# Nanobody side chains against a CENP-V/GFA domain-containing protein

The target is the CENP-V/GFA domain-containing protein from Pleosporineae, and the sequence shown may be one domain of it.

Target sequence: MTDPAPTKPPLPVFDPQNCQTYPASCHCGIVQYSVLLSPPLAESKVVSCNCSICTRNGYLLVYPERSQLQVKSGEEMLRGYSFGRKRNLHRFCGSCGSAVWFDPRMAEFGDAPPDLLGVNVRMLHGVKVEELDVVHVEDTNL

Starting nanobody: QVQLVESGGGLVQAGGSLRLSCAASGSTLGDYGMGWYRQAPGKQRELVAAIGIYGNLYYADSVKGRFTLSRDNAKNTVYLQMNSLKPEDTAVYYCNVFGEDSYWGQGTQVTVSS

Predicted structure:
Amino acid sequence: MTDPAPTKPPLPVFDPQNCQTYPASCHCGIVQYSVLLSPPLAESKVVSCNCSICTRNGYLLVYPERSQLQVKSGEEMLRGYSFGRKRNLHRFCGSCGSAVWFDPRMAEFGDAPPDLLGVNVRMLHGVKVEELDVVHVEDTNL
Amino acid sequence: QVQLVESGGGLVQAGGSLRLSCAASGSTLGDYGMGWYRQAPGKQRELVAAIGIYGNLYYADSVKGRFTLSRDNAKNTVYLQMNSLKPEDTAVYYCNVFGEDSYWGQGTQVTVSS
């Protein structure tokens, strides 16, 4: 009897009294943004997905709402990549290649709220990856 | 913290050249990604050229091959060499650092007559 595949943790409920904004950027510093997380990252479960794009980009993911991410500067450098059924739009810096987030384009595809992004926490400033509470999940990007 | 002063703008005929300078004080420019932006009347500010912390360059398609961005860390200054200028390059040009605390200079007017 095989164990069931690991599942993603439930999305946390946003608590304005327990949140933190994190500066983030691509490696070369051109694309600058911020991510508001509730709970703060040290209290969050961070998803490591074994699908091909997540593995190759090394994503460590949290799923804030679109409004919780604000591009500060350098948006002109952002590029997009989609594959397969071309639903998820993976954003990266066109100069240094850093994978910053992906956009499942939930509103465009008629998904119910909330309208989430998959944000790569590796780009958040001051993150110590070894201190993250990482949950390993199986998620087929099919 | 970083104070930026743009200079080098002016009136020039189409096909001409200008060199813009962005001099910084209060911090070292080499610690930041830097960008040149322009804003024409009634339009949003747009990024036209950028340099990352490690020297990687970006140019908007509208200026590729005509504009060259360089950085002189000894002088704490970034330059934008603008060649083959067109009337559509007319705008106020600004330099800024990339980051949460944007540091806008006063801008320098570039006017390209046909």

Everything below, structures and outcomes alike, is a structure prediction model's opinion of the interface; nothing was measured at the bench.

## CDR3 and Tyr54 of CDR2

The first design put two neighbouring swaps into CDR3, F98Y and G99F (numbering runs straight along each chain). When they were introduced into the starting nanobody, the reference at this point, predicted binding to the target was weakened. Binder Phe98 had packed against target Ile30, Gln32, Ser73 and Gly74, while binder Gly99 had only brushed Gln32 and Ser73. In the variant, neither new side chain was placed with any confidence. One possible reason is that a large ring at 99 was hard to fit, but the swaps came together, so neither can be blamed alone. The starting nanobody remained the reference.

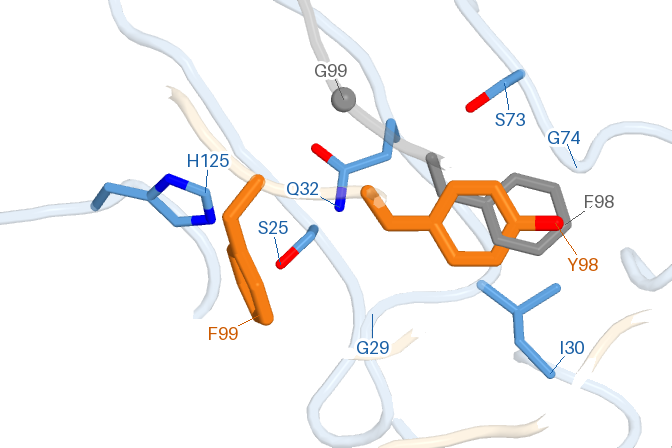
Close-up of F98Y and G99F, with the old side chains gray, the new ones orange and target residues, including Ile30, Gln32, Ser73 and Gly74, blue. The close-ups each come from a single predicted structure, whose polar contacts are dashed; the text follows the consensus of the predictions, so the two can differ.

Here's what Y54Q in CDR2 and E100I in CDR3 did to this binder as a pair: they lowered its predicted affinity. Binder Tyr54 had rested on target His27, a ring against a ring. Binder Glu100 had made only slight contact with target Pro23. The model could not place either replacement reliably. Gln54 has no aromatic ring to offer the histidine, which may have contributed, though the change at 100 clouds the picture. The reference did not change.

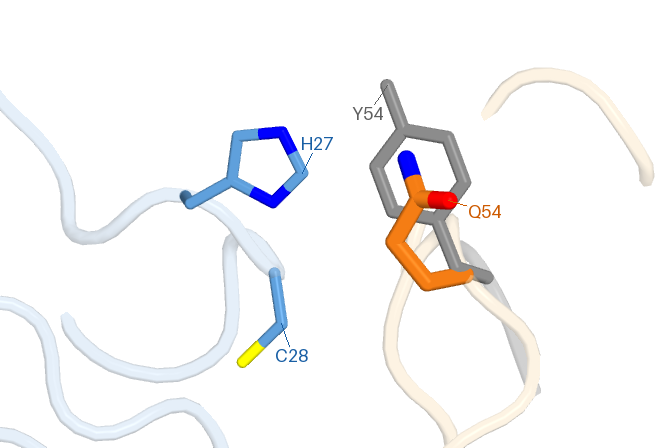
Close-up of Y54Q, with target residues His27 and Cys28.

## CDR1 beside Gly29 and Ile30

The next design combined G33A in CDR1 with Y59L at the end of CDR2. Carrying both, the complex with the target appeared far more stable than the reference in the model's view. Neither original residue had a steady contact with the target. Afterwards, binder Ala33 packed on target Gly29 and Ile30, while Leu59 still had no steady target contact. The likely reading is that a single methyl group added a little greasy surface beside Ile30. The contacts point to position 33, but they can't rule out an indirect contribution from Leu59. Both swaps were carried forward, and this design became the reference.

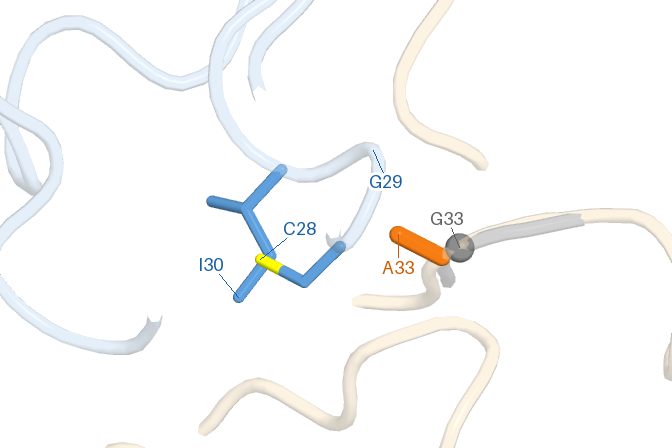
Close-up of G33A, with target residues Cys28, Gly29 and Ile30.

A33Y then changed that same CDR1 position again, on its own. With this swap, the binder's engagement with the target was predicted to be badly impaired. The small alanine had been packing on target Gly29 and Ile30; the tyrosine could not be placed with confidence. Since only this residue changed, the swap itself accounts for the predicted loss. The probable cause is size: there seems to be room for a methyl group here, but not for a bulky ring. Ala33 stayed in the reference.

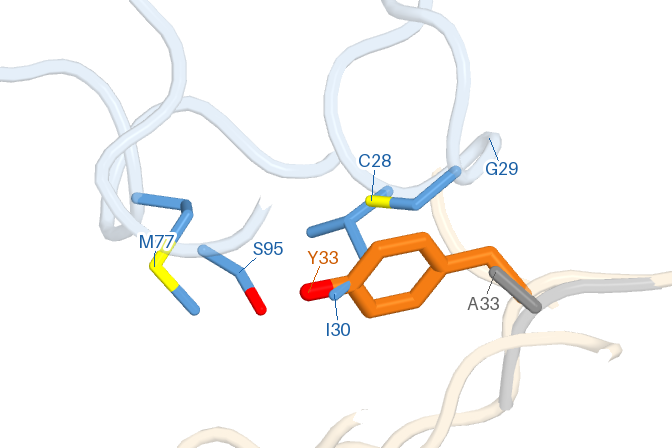
A33Y laid onto the earlier design's pose, with target residues Cys28, Gly29, Ile30, Met77 and Ser95.

## CDR2 around Cys28 and Ser95

When G52S was introduced into CDR2 of the reference, predicted binding to the target was weakened. Binder Gly52 had only grazed target Cys28 and Ile30, and the new serine did pack on Cys28. Elsewhere, though, binder Asn56 lost both its packing on Cys28 and its hydrogen bond to target Ser95. The gain at 52 apparently didn't make up for that loss, perhaps because even a small added side chain disturbs this crowded stretch. Gly52 was kept.

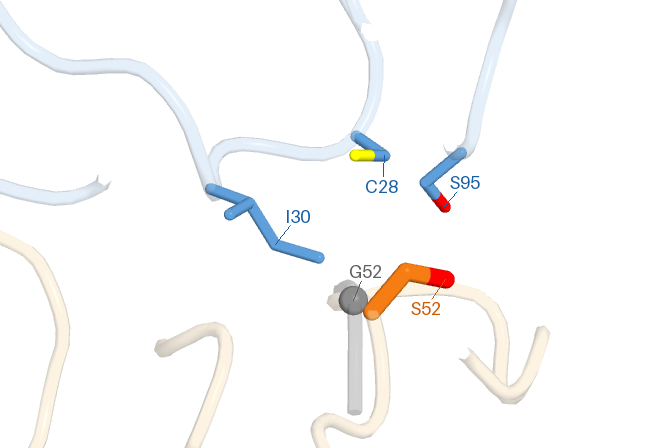
Close-up of G52S, with target residues Cys28, Ile30 and Ser95.

Here's what N56I, also in CDR2, did to this binder: it lowered predicted affinity by a large margin. Binder Asn56 had packed on target Cys28 and hydrogen-bonded to target Ser95. Isoleucine's side chain can't form a hydrogen bond, and the model found no dependable position for it. Losing that polar partner for Ser95 is a reasonable explanation, and no second swap muddies it. The reference kept Asn56.

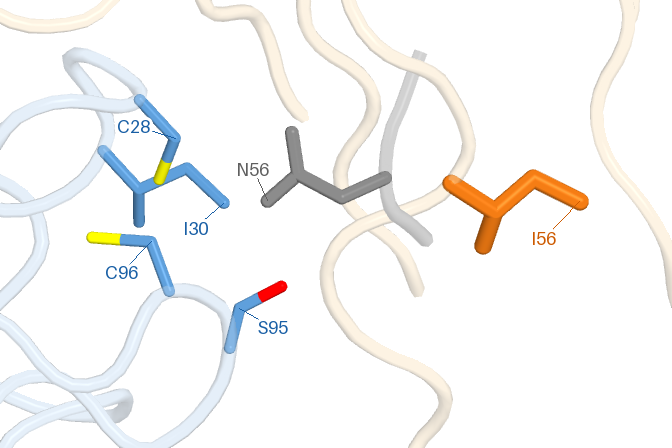
N56I laid onto the earlier design's pose, with target residues Cys28, Ile30, Ser95 and Cys96.

## CDR3 position 98 and its neighbours

F98M returned to CDR3 with a single swap. Carrying it, the complex with the target appeared far more stable than the reference, according to the model. Binder Phe98 had been packing on target Ile30, Ser73 and Gly74. Met98 kept Ile30 and Ser73 but gave up Gly74. At the same time, binder Ala50 came to pack on Ile30, and binder Tyr58 on target Glu76. Methionine is greasy like phenylalanine but more flexible, which may have let the surrounding residues settle better. F98M was carried forward into the new reference.

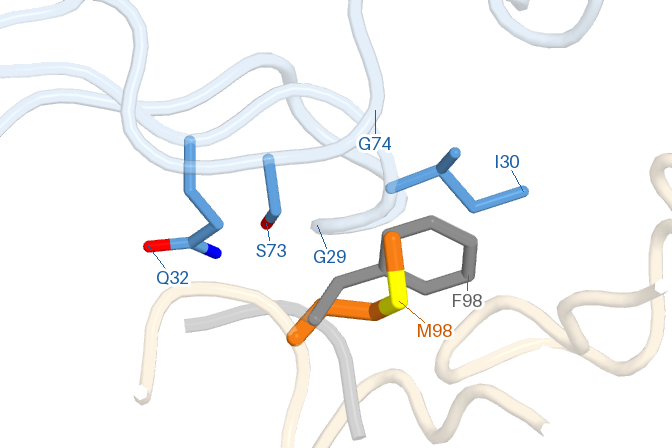
Close-up of F98M, with target residues Gly29, Ile30, Gln32, Ser73 and Gly74.

The following design paired L57D in CDR2 with M98T in CDR3. With both in place, the binder's engagement with the target was expected to be severely impaired. Binder Leu57 had only lightly touched target Met77, whereas Met98 had packed on target Ile30 and Ser73. Neither replacement had a trustworthy placement. Threonine is smaller and more polar than methionine, so it probably offered Ile30 less, but the new negative charge at 57 may have mattered too. The pair can't separate the two effects. The reference was unchanged.

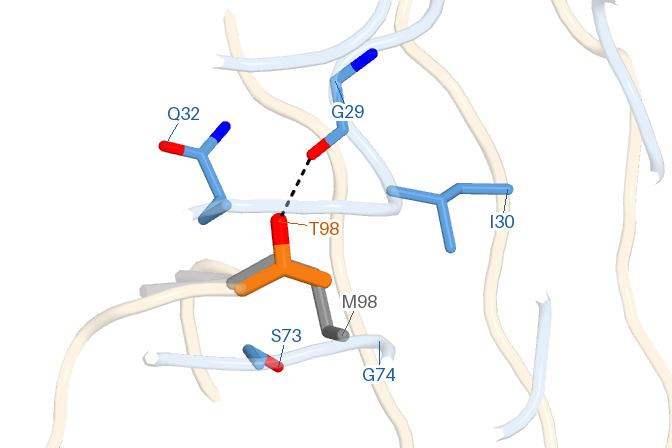
Close-up of M98T, with target residues Gly29, Ile30, Gln32, Ser73 and Gly74.

When Y54N was introduced into CDR2 of the reference, predicted binding to the target was weakened. This time position 54 changed alone. Binder Tyr54 had packed on target His27, and Asn54 merely skimmed it. The shorter, non-aromatic side chain probably can't cover the histidine ring as the tyrosine did. Tyr54 stayed.

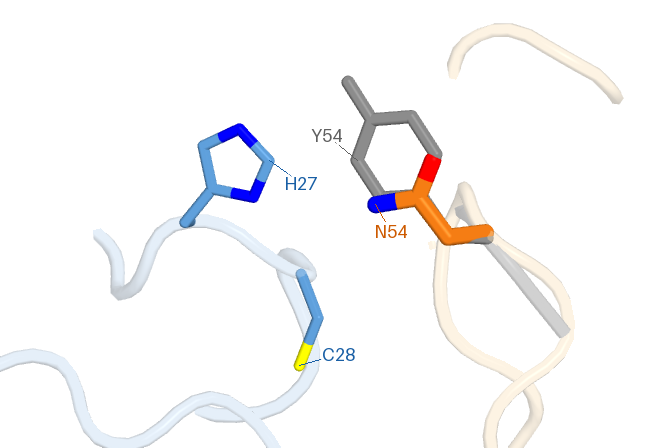
Close-up of Y54N, with target residues His27 and Cys28.

Here's what G52R and I53T, adjacent in CDR2, did to this binder: together they lowered predicted affinity sharply. Binder Gly52 had made slight contact with target Cys28 and Ile30. Binder Ile53 had packed on Cys28 and shared a backbone-to-backbone hydrogen bond with it. Neither new residue was modelled with confidence. A long, charged arginine in place of a glycine is a plausible source of trouble, but the loss of isoleucine's greasy bulk could also have counted. The reference kept Gly52 and Ile53.

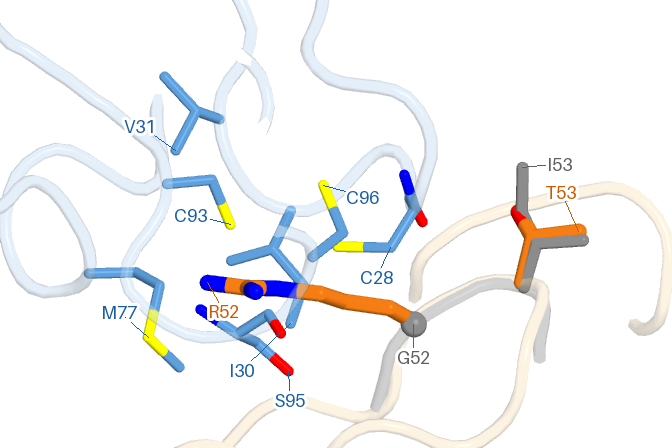
G52R and I53T laid onto the earlier design's pose, with target residues including Cys28, Ile30, Met77 and Ser95.

The next pair was Y54Q in CDR2 and M98S in CDR3. Carrying both, the complex with the target appeared far less stable than the reference in the prediction. The starting contacts were binder Tyr54 on target His27, and binder Met98 on target Ile30 and Ser73. The model was unsure where either new side chain belonged. Both swaps replaced a large side chain with a more polar one, which likely cost packing, though their shares can't be told apart. Neither was carried forward.

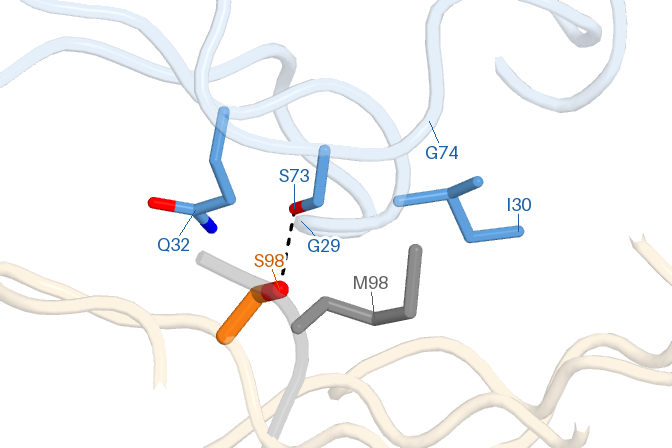
Close-up of M98S, with target residues Gly29, Ile30, Gln32, Ser73 and Gly74.

G99D followed in CDR3. With it, the binder's engagement with the target was predicted to be impaired. By now, the backbone of binder Gly99 was hydrogen-bonding to target Ser73. Asp99 packed on target Gln32 instead, and the backbone of binder Met98 took up a hydrogen bond to Ser73. So the contacts were rearranged rather than simply lost, and they don't clearly explain the decline. The added bulk or negative charge may have been a poor fit. Gly99 stayed in the reference.

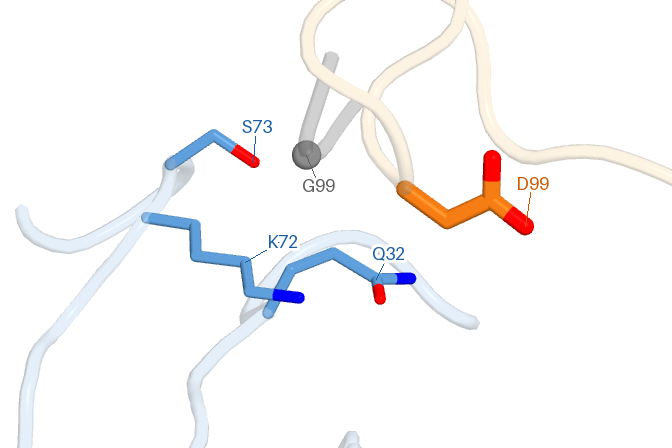
Close-up of G99D, with target residues Gln32, Lys72 and Ser73.

## Asn56 and Ala50 in CDR2

When N56D was introduced into the reference, predicted binding to the target was greatly weakened. Binder Asn56 had packed on target Cys28 and Ser95 and hydrogen-bonded to Ser95. Asp56 still packed on Cys28 and still had the hydrogen bond, losing only the packing on Ser95. That's a small change in contacts for such a large predicted drop. The two side chains are nearly the same size, so the added negative charge is the likeliest culprit, but the contacts alone don't prove it. Asn56 was retained.

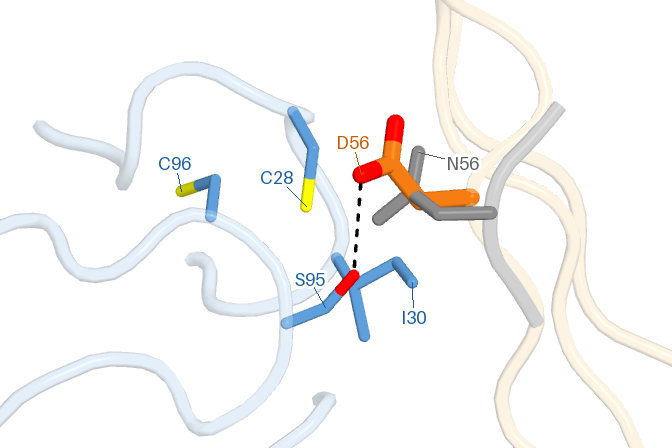
Close-up of N56D, with target residues Cys28, Ile30, Ser95 and Cys96.

Here's what A50Y and N56M, both in CDR2, did to this binder: as a pair, they lowered predicted affinity heavily. Binder Ala50 had packed on target Ile30, and Asn56 had held its contacts with target Cys28 and Ser95. The model placed neither replacement confidently. Tyrosine is much larger than alanine, and methionine lacks asparagine's polar amide, so either could have done harm. The reference stayed as it was.

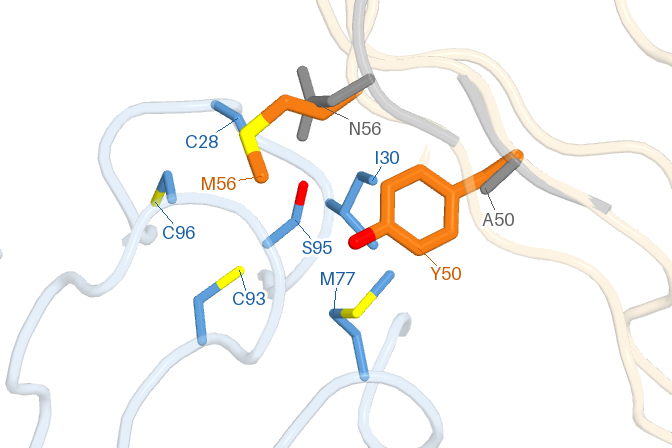
N56M and A50Y laid onto the earlier design's pose, with target residues including Cys28, Ile30, Met77 and Ser95.

## CDR2 position 58 beside Glu76 and Met77

Y58A removed a large aromatic side chain from CDR2. Carrying it, the complex with the target appeared more stable than the reference, by the model's estimate. Binder Tyr58 had packed on target Glu76 and Met77; Ala58 kept only Met77. In exchange, binder Leu47, a framework residue, added packing on Met77, and the backbone of binder Leu57 gained a hydrogen bond to target Ser95. Trimming the ring may have let these neighbours sit closer. Y58A was carried forward, giving a new reference.

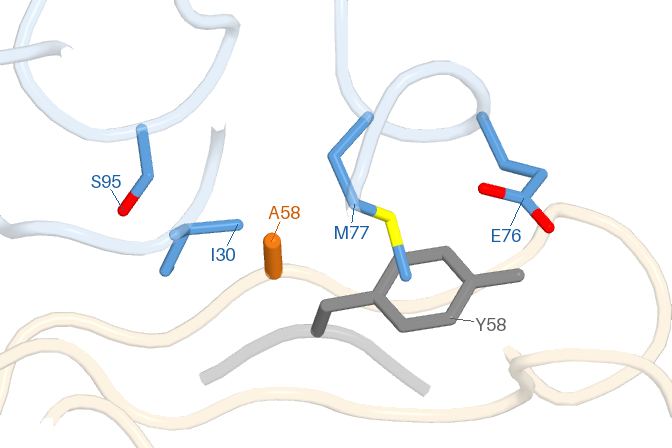
Close-up of Y58A, with target residues Ile30, Glu76, Met77 and Ser95.

## Small residues of CDR2 and CDR1

G52N came next in CDR2. With this swap, the binder's engagement with the target was predicted to be strongly impaired. Binder Gly52 had barely met target Cys28 and Ile30, and Asn52 had no reliable placement. As nothing else changed, the predicted loss belongs to this swap, and the larger side chain is the probable reason. Gly52 remained.

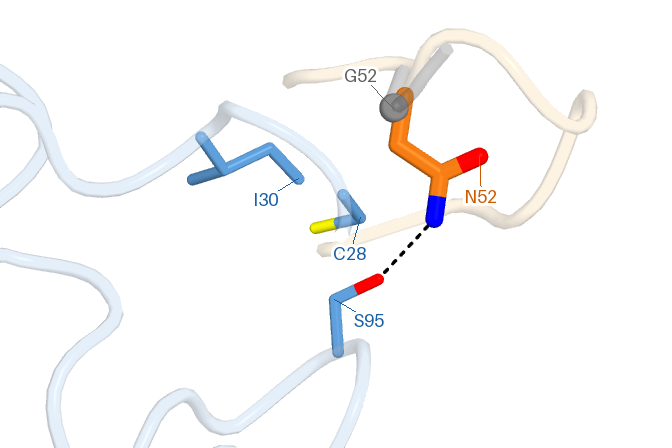
Close-up of G52N, with target residues Cys28, Ile30 and Ser95.

When A50R was introduced into CDR2 of the reference, predicted binding to the target was severely weakened. Binder Ala50 had packed on target Ile30, a greasy partner. Arginine is long and positively charged, and the model couldn't settle its position. Either its size or its charge could plausibly be at odds with this spot. Ala50 was kept.

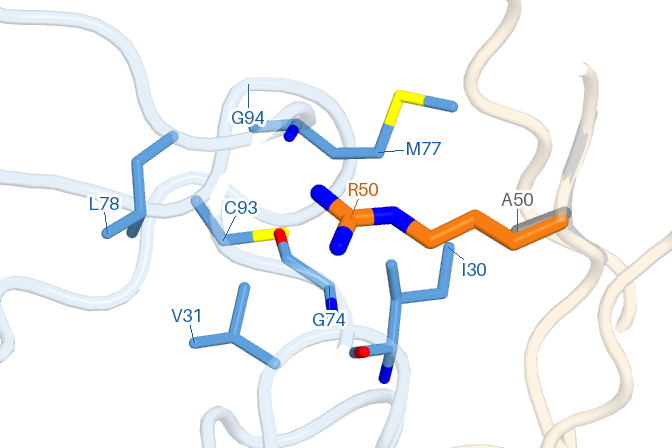
A50R laid onto the earlier design's pose, with target residues including Ile30, Val31, Met77 and Cys93.

Here's what A33L in CDR1 and Y54F in CDR2 did to this binder: together they lowered predicted affinity by a wide margin. Binder Ala33 had packed on target Gly29 and Ile30, and Tyr54 on target His27. Neither new side chain was confidently placed. Leucine may be too big for position 33. Phe54 keeps the aromatic ring but drops the hydroxyl, and its own effect can't be isolated here. Neither swap was adopted.

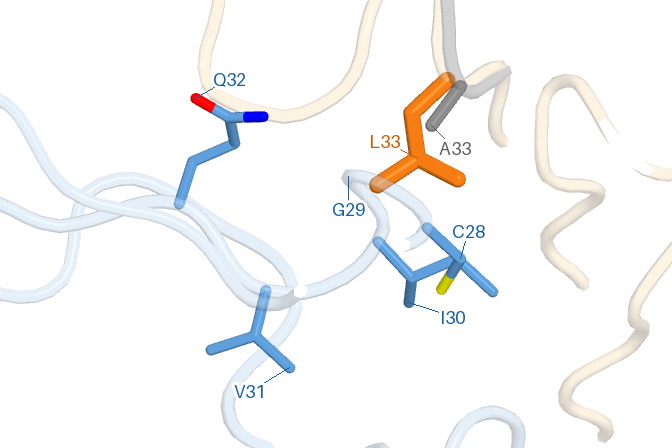
A33L laid onto the earlier design's pose, with target residues Cys28, Gly29, Ile30, Val31 and Gln32.

The overall best was therefore the design carrying G33A, Y59L, F98M and Y58A, predicted to bind far better than the starting nanobody.

Final nanobody: QVQLVESGGGLVQAGGSLRLSCAASGSTLGDYAMGWYRQAPGKQRELVAAIGIYGNLALADSVKGRFTLSRDNAKNTVYLQMNSLKPEDTAVYYCNVMGEDSYWGQGTQVTVSS

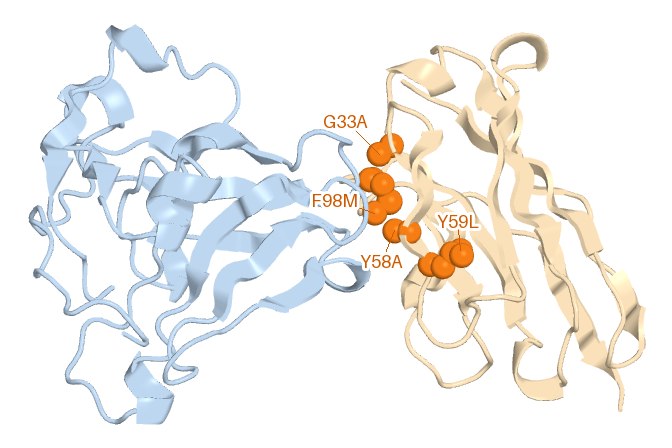
The whole final complex, with the target pale blue, the binder pale orange and the side chains that differ from the start shown as orange spheres.

## What this target wants from a binder

The predictions favor small residues where the binder meets target Ile30 and its surroundings. At 33, alanine is the choice: tyrosine alone was strongly disfavored, and leucine fared badly in a pair. Alanine also suits 50, where arginine alone was heavily penalized. Glycine suits 52, where serine and asparagine each lowered the prediction. At 99, glycine was preferred to aspartate, and its backbone hydrogen-bonds to target Ser73.

Position 98 wants a flexible, greasy side chain to pack on Ile30 and Ser73. Methionine outdid phenylalanine in a direct comparison, while serine and threonine did poorly, though only in pairs.

Position 56 wants a neutral, polar asparagine facing Cys28 and Ser95. Isoleucine and aspartate each brought a large predicted loss, so a hydrogen bond to Ser95 isn't enough by itself. Tyrosine at 54 is favored against His27; asparagine was worse alone, while the evidence on glutamine and phenylalanine comes only from pairs.

Ile53 supports the contact with Cys28, but its one replacement came alongside another swap, so its exact needs are open. Near Met77, alanine at 58 beat tyrosine, with Leu47 packing alongside. Leu59 came in with Ala33 and touches nothing on the target steadily, so its value is unproven.

In short, the predictions advise against adding bulk at 33, 50 and 52, charge at 50, 56 and 99, or a loss of the ring at 54. They also suggest that more contact at one position is no bargain if it unsettles its neighbours.